Mutations in a nanobody directed at a YgjP-like metallopeptidase domain

A helical glycine, whose lack of a side chain leaves the backbone open to contact, marks the binding site on the target, a YgjP-like metallopeptidase domain-containing protein from Actinomycetes. All structures and binding outcomes described here are computed rather than measured.

Target sequence: MPALISKWEQKLDLKVPRWSIRRMKTKWGSCNRETRHIWINVELAKKHPDCLEYILVHEMTHYLERNHGERFTTLMDGFMPDWRSRRDQLNDAPLAEEDWEQRRA

Starting nanobody (VHH) sequence: EVQLVESGGGLVQAGGSLRLSCAASGSVPGIYVSGWYRQAPGKQRVVVASIFSNGDRNYSNSVKGRFTISRDNAKNTVYLQMNSLKPEDTAVYYCWLIDYNLGTYWGQGTQVTVSS

Predicted complex (target, then binder):
């Protein structure tokens, strides 16, 4: 994670001051725009590394645009031209509430 | 108000070259990220190339090695050098620009036609 974050901080001219990895029920990641804290779902370790990279860039883009409108997609197109392919790969095996509610004993 | 003015399109034979330019015609706070889309007849628009504020560049697989995106920050202008053109490169090419205040601008498009 630190190397990947540093790579994209340099590429996007953004700083990620706080980040955490957590098991999350319904999201692959999230971004608190006020604290700039990025949360990454631990379940991304089960996916192709391109999916993790996509989620990181997606959440960093929320520093710039809150909503998933036209500006958000234009930013993503510029940042990561294949982002839709990576998103589709991730969505073929989505987080189900059952996956999160299956606790380890 | 800011307008993006595209130029450099036209008709060219396969194997030829064109250079597209996209100039902002107003005051912008500088280019944060910009790039080019293209849309062939009956197709959805696709990303061709993009350039970041730090100078890093991205290309679609279909144009890597043939196209080069660049910019002149002093003139708020983005360029697309297109070499080794193929008939499948025929499309309307749209430039876009996002400035440091997140203003988003689109060109009206310029036709590129590559004949076999």
């Amino acid at each position: 994670m630190p190397a990947l974050i540093s790579k994209w901080e340099q590429k996007l001219d953004l700083k990620v001051p706080r980040w955490s990895i957590r098991r999350m029920k319904t999201k692959w990641g999230s971004c608190n725009r006020e604290t700039r804290h990025i949360w990454i779902n631990v379940e991304l370790a089960k996916k192709h590394p391109d999916c993790l990279e996509y989620i990181l860039v997606h959440e960093m883009t929320h520093y710039l645009e809150r909503n998933h409108g036209e500006r958000f997609t234009t930013l993503m197109d510029g940042f990561m031209p294949d982002w839709r392919s990576r998103r589709d790969q991730l969505n073929d095996a989505p987080l189900a509430e059952e996956d999160w509610e299956q606790r380890r004993a | 108000e800011v307008q993006l003015v595209e130029s450099g399109g036209g008709l060219v034979q396969a194997g030829g070259s064109l250079r597209l330019s996209c100039a902002a015609s107003g005051s912008v706070p500088g280019i944060y990220v910009s790039g080019w889309y293209r849309q062939a007849p009956g197709k959805q628009r696709v990303v061709v190339a993009s350039i970041f504020s730090n100078g890093d560049r991205n290309y679609s697989n279909s144009v890597k090695g043939r196209f080069t995106i660049s910019r002149d920050n002093a003139k708020n202008t983005v360029y697309l050098q297109m070499n080794s053109l193929k008939p499948e490169d025929t499309a309307v090419y749209y430039c876009w620009l996002i400035d440091y205040n997140l203003g988003t601008y689109w060109g009206q498009g310029t036709q590129v036609t590559v004949s076999s």

Residues are numbered sequentially along each chain, without an antibody numbering scheme. The glycine is target G78, in a helical stretch that also presents R71, T74, L75, D77 and F79, with target K11, L12, L64 and P81 nearby. Each design is made from the template, meaning the best design so far, which is initially the starting nanobody.

The first design carries L102→W in CDR3, where leucine rests against target L64 and hydrogen-bonds through its backbone to target R71. The variant is predicted to associate with the target less readily than the template. It cannot be placed reliably on the target, possibly because the indole is too large for this position.

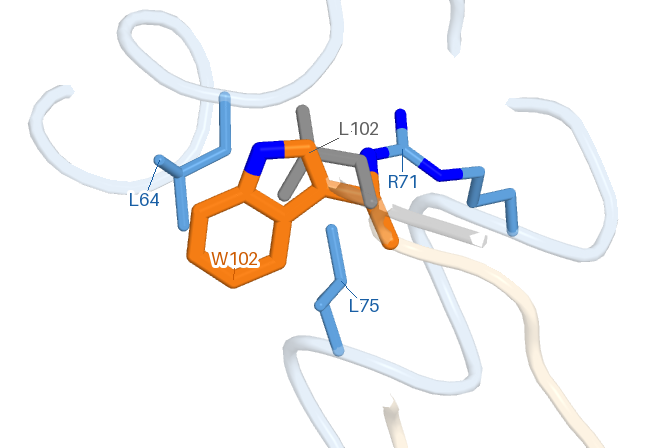
L102→W near target L64, R71 and L75, with the old side chain in gray, the new one in orange and target residues in blue. In every panel, a dashed line is a polar contact in that particular model; only those that persist from model to model count as bonds in the text.

Y32→N replaces a CDR1 tyrosine that contacts target L12, L64, L75 and F79 and hydrogen-bonds to the L12 backbone. The prediction classifies the mutation as affinity-neutral, and the template is kept. N32 makes no stable contact, but binder Y100 takes over the interactions with target L12, which may offset the loss.

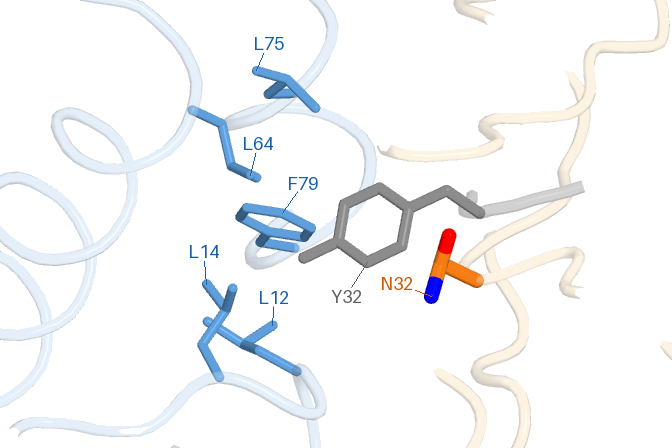
Y32→N with target L12, L14, L64, L75 and F79.

P29→F alters a CDR1 proline with no persistent target contact. With this mutation, the design is expected roughly to match the template, which stays in place. The phenylalanine also fails to engage, suggesting that the position lies outside the interface.

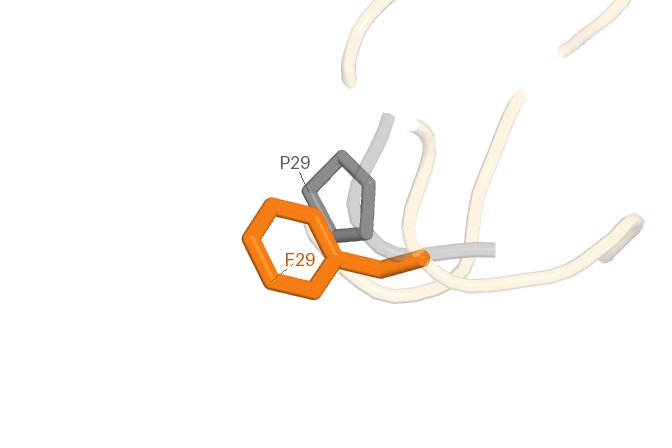
P29→F, with no target residue near enough to be drawn.

D56→V replaces a CDR2 aspartate that forms a salt bridge with target K11. The variant is predicted to bind more avidly than the template and replaces it. V56 lies against the same lysine, and binder F52 shifts from target K11 toward L12. Exposed salt bridges often contribute little, so nonpolar contact with the lysine's aliphatic stem may be worth more.

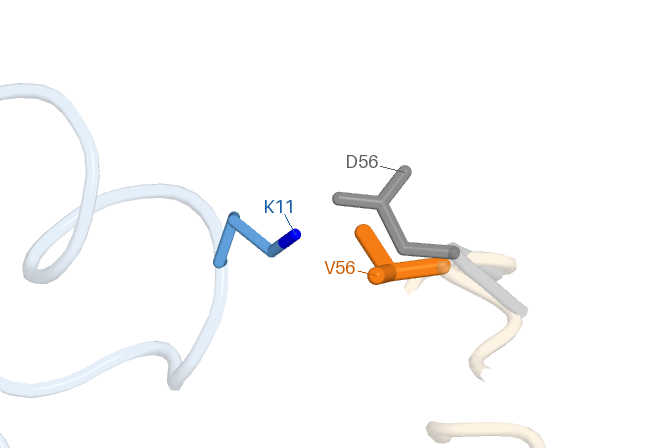
D56→V with target K11.

F52→L changes the CDR2 phenylalanine that now touches target L12, G78 and F79. Carrying it, the nanobody is modelled to bind better, and this design becomes the template. L52 keeps only the F79 contact, while binder Y32 gains contact with target L75 and binder V33 with target G78. The smaller side chain may let CDR1 settle closer to the helix.

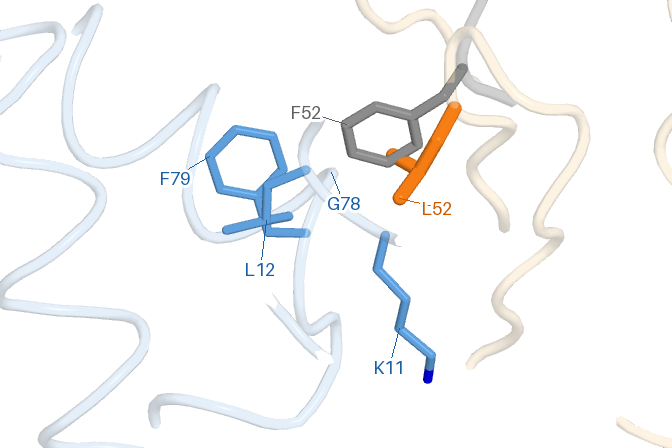
F52→L with target K11, L12, G78 and F79.

Y32→E replaces the tyrosine that, in this template, meets target L64, L75 and F79 and bonds to the target L12 backbone. The variant is computed to associate less readily than the template. E32 holds no lasting contact, and binder L102 loses its contact with target L64 and its bond to target R71. Since asparagine is tolerated in the earlier template, the cost may come from placing a charge beside a hydrophobic patch.

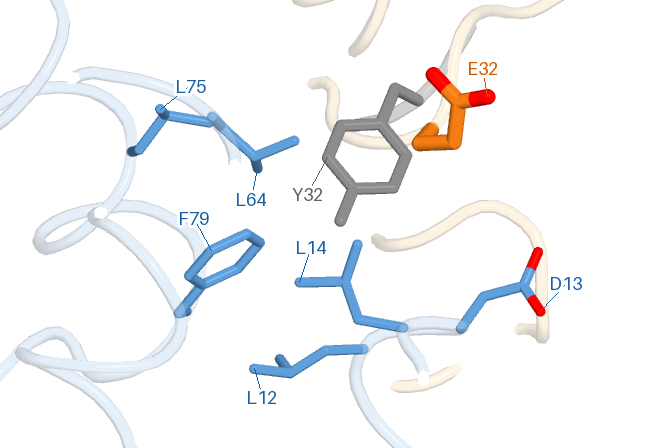
Y32→E with target L12, D13, L14, L64, L75 and F79.

S50→K alters a CDR2 serine that sits against target G78 and hydrogen-bonds to its backbone. The mutation is classed as greatly reducing predicted affinity, and no dependable model of the complex emerges. The close approach that glycine allows probably leaves no room for a long, charged side chain.

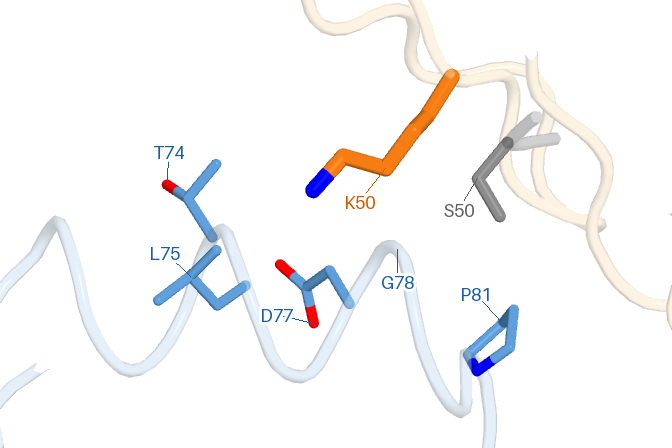
S50→K with target T74, L75, D77, G78 and P81.

I98→V and T104→D are combined in CDR3, where isoleucine contacts target T74 and L75 and threonine grazes target R71. The template is expected to remain the better binder. D104 forms a salt bridge with R71, but V98 retains only L75, and binder Y32 and V33 lose their contacts with target L75 and G78, respectively. Looser packing may outweigh the new charge pair, although the mutations cannot be judged separately.

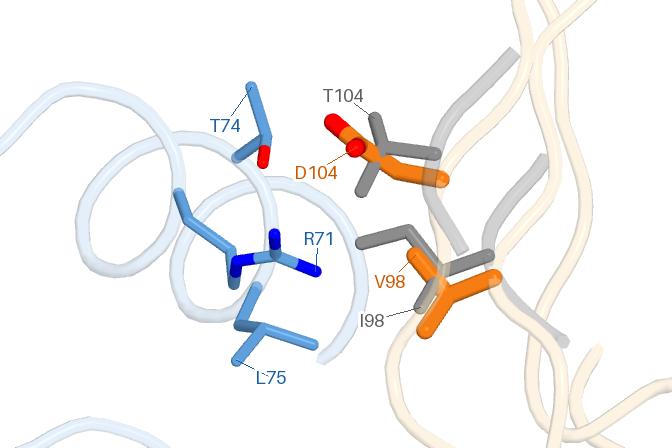
I98→V and T104→D with target R71, T74 and L75.

Y32→W and L52→F change two residues that share target F79, the tyrosine also reaching target L64, L75 and the L12 backbone. The variant is predicted to bind far less avidly than the template, and its position on the target is uncertain. Phenylalanine at 52 reverses an earlier gain, and two enlarged side chains may crowd each other around F79. The tryptophan's own share is unknown.

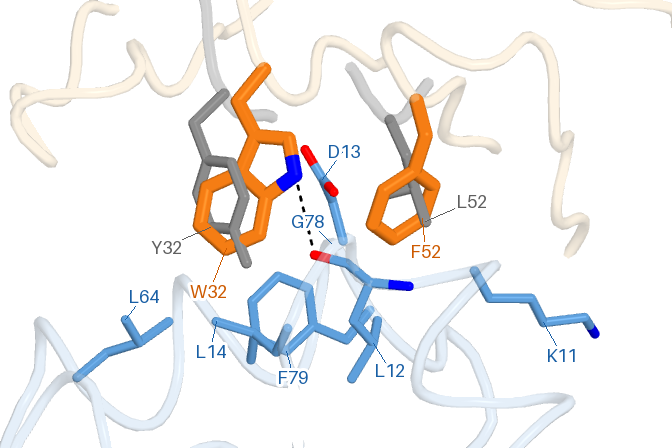
Y32→W and L52→F with target K11, L12, D13, L14, L64, G78 and F79.

V56→Q and W96→E replace the valine beside target K11 and a CDR3 tryptophan that covers target T74 and G78. Carrying both, the nanobody is modelled to bind much worse than the template, with no well-defined binding mode. Exchanging a broad ring for a carboxylate against the helix is a plausible cause, but the glutamine may also contribute.

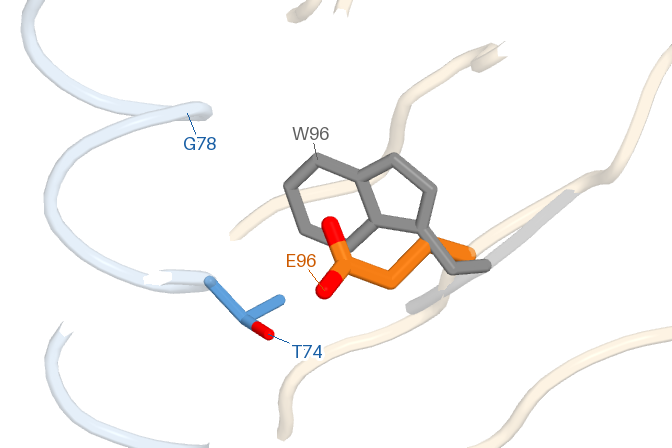
W96→E with target T74 and G78, the variant superimposed on the template's pose.

L52→Y substitutes the CDR2 leucine that contacts target F79. The variant is computed to associate far less readily than the template and cannot be positioned with confidence. Leucine is already favored over phenylalanine here, and tyrosine probably adds to the problem of bulk a hydroxyl that is hard to accommodate among nonpolar neighbors.

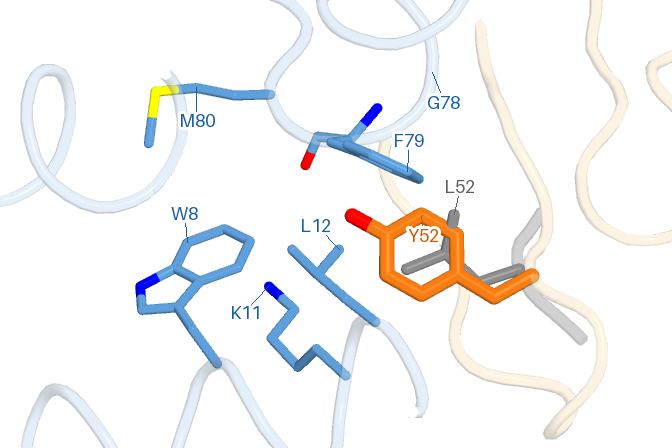
L52→Y with target W8, K11, L12, G78, F79 and M80.

N58→W changes a CDR2 asparagine that hydrogen-bonds to the target G78 backbone and touches target P81. The prediction classifies it as affinity-reducing. W58 still meets P81, but the bond to G78 disappears, as does one between binder N54 and the target K11 backbone. The larger surface apparently does not repay these polar losses.

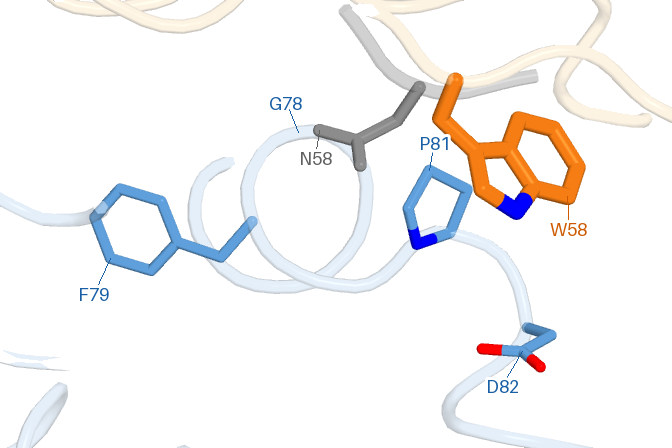
N58→W with target G78, F79, P81 and D82.

S50→Y returns to the serine that lies against target G78 and bonds to its backbone. The template is expected to remain the better binder by a wide margin. As with lysine, no reliable complex is obtained. Because tyrosine is uncharged, the shared difficulty is more likely size, together with loss of the serine's short hydrogen bond.

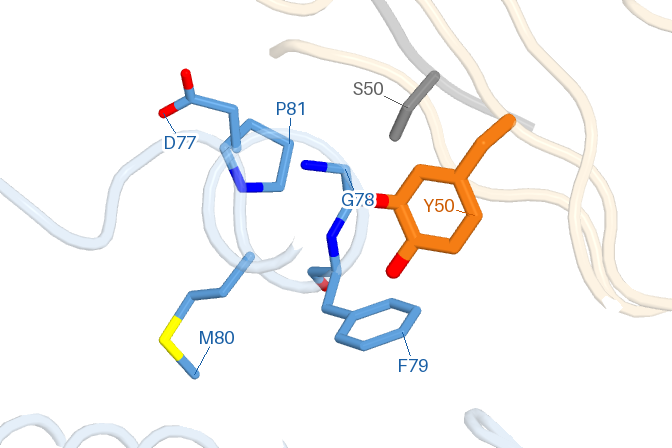
S50→Y with target D77, G78, F79, M80 and P81.

L102→Y replaces the CDR3 leucine, which here contacts target L64 and R71 and bonds to R71 through its own backbone. The variant is predicted to bind less avidly than the template. Y102 preserves all these interactions, so the contacts do not explain the decline, although it agrees with the earlier result for tryptophan.

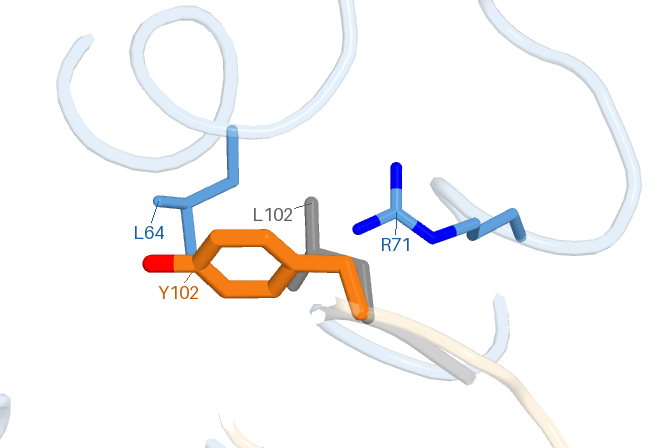
L102→Y with target L64 and R71.

Y32→F and L102→W alter two neighbors of target L64. The tyrosine also engages target L75, F79 and the L12 backbone, and the leucine target R71. With both mutations, the nanobody is modelled to bind far worse than the template, and its placement is unresolved. Tryptophan at 102 is unfavorable alone in the starting nanobody, and removing the tyrosine hydroxyl may compound the cost.

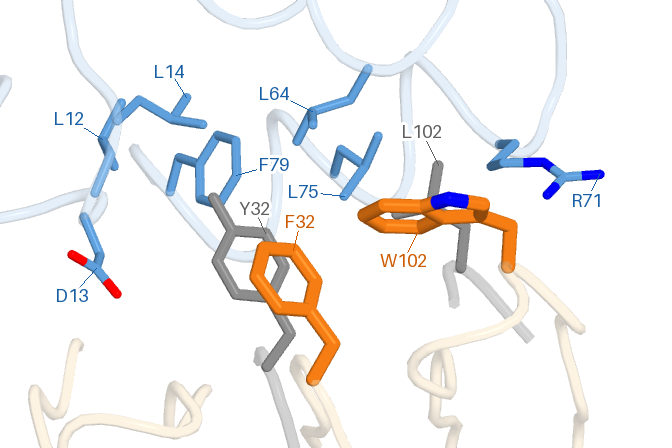
Y32→F and L102→W with target L12, D13, L14, L64, R71, L75 and F79.

Y59→I changes a CDR2 tyrosine that only brushes target P81. The variant is computed to associate about as readily as the template, which is retained. I59 has no sustained contact, consistent with a peripheral position that contributes little.

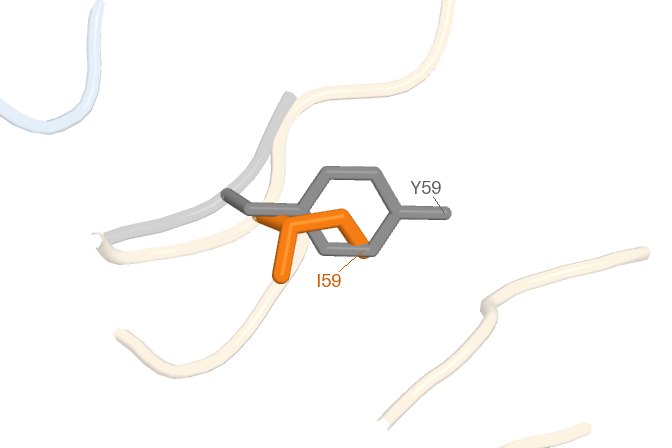
Y59→I, with no target residue close enough to be shown.

I31→K in CDR1 and D99→L in CDR3 replace residues that have no regular contact with the target. The pair is classed as greatly enhancing predicted affinity, and the design becomes the template. K31 lies against target D13, forming a salt bridge with its side chain and a hydrogen bond to its backbone, while the L99 backbone bonds to target R71. Binder Y100 takes over the target L12 backbone bond from binder Y32, which also leaves target L64 and L75. Binder V33 gains contact with target F79, and binder L52 with target L12. The new anchor at D13 and a rearranged CDR3 may both help, but neither mutation is tested alone.

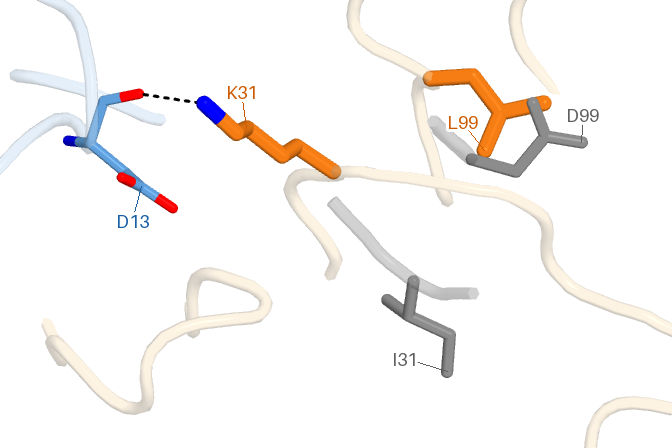
I31→K and D99→L with target D13, the previous binder superimposed on the new pose.

S50→R and Y100→G replace the serine at target G78 and a CDR3 tyrosine that now contacts target L14, L64 and F79 and hydrogen-bonds with target L12 and R71. The template is expected to remain much the better binder. The variant has no trustworthy bound arrangement. Arginine probably crowds the helix like the other large residues at 50, while glycine removes a well-packed ring and may loosen the loop, so either could be responsible.

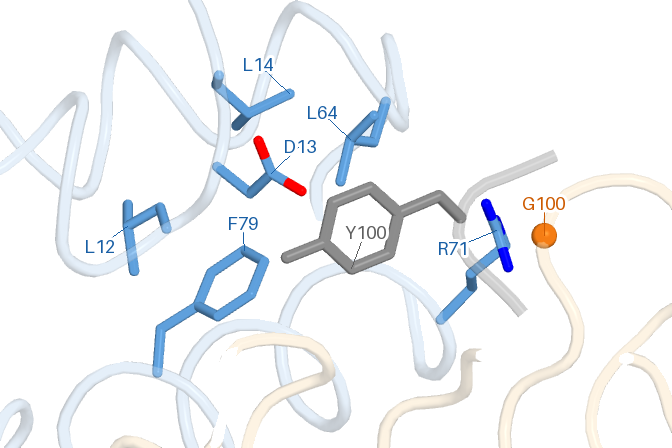
Y100→G with target L12, D13, L14, L64, R71 and F79, the variant superimposed on the template's pose.

V33→F and N58→I change a CDR1 valine touching target G78 and F79 and the asparagine that bonds to the G78 backbone and meets target P81. The variant is predicted to bind far less avidly than the template. F33 reaches target L64, L75 and F79, and I58 target K11, F79 and P81, but neither holds G78. Binder K31 loses its packing and backbone bond with target D13, and binder Y100 its bond to target L12. The new nonpolar contacts seem to come at the price of a displaced interface, though the separate effects are unknown.

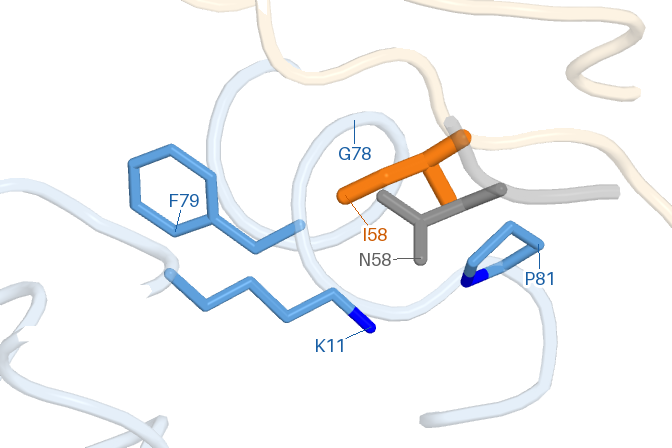
N58→I with target K11, G78, F79 and P81.

The best design overall carries I31→K, F52→L, D56→V and D99→L. It is predicted to bind far better than the starting nanobody, and its interface is modelled with confidence.

Final nanobody sequence: EVQLVESGGGLVQAGGSLRLSCAASGSVPGKYVSGWYRQAPGKQRVVVASILSNGVRNYSNSVKGRFTISRDNAKNTVYLQMNSLKPEDTAVYYCWLILYNLGTYWGQGTQVTVSS

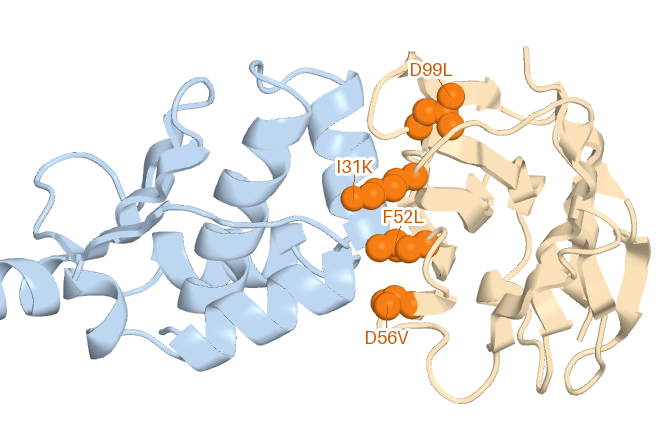
The final complex, with the target in pale blue, the nanobody in pale orange and the side chains that differ from the start as orange spheres.

The predictions favor a binder that fits closely around target G78, with a small serine at 50 and an asparagine at 58 bonding to its backbone, and binder V33, W96 and I98 supplying nonpolar contact along the helix. Framework Y37 and R45 add polar interactions with target D77 and E70, respectively. On the hydrophobic patch around target L12, L64 and F79, they favor leucine over an aromatic residue at binder position 52, with binder Y100 providing a ring and a hydrogen bond. Valine at 56 suits target K11 better than aspartate. Lysine at 31, facing target D13, is favored together with leucine at 99, whose backbone joins those of binder Y100 and L102 in holding target R71.

The predictions argue against large side chains at binder position 50, aromatic replacements at 52 or 102, glutamate at 32, and trading the hydrogen bond at 58 for hydrophobic bulk. Binder W96 and Y100 appear worth preserving, although each is changed only alongside another mutation.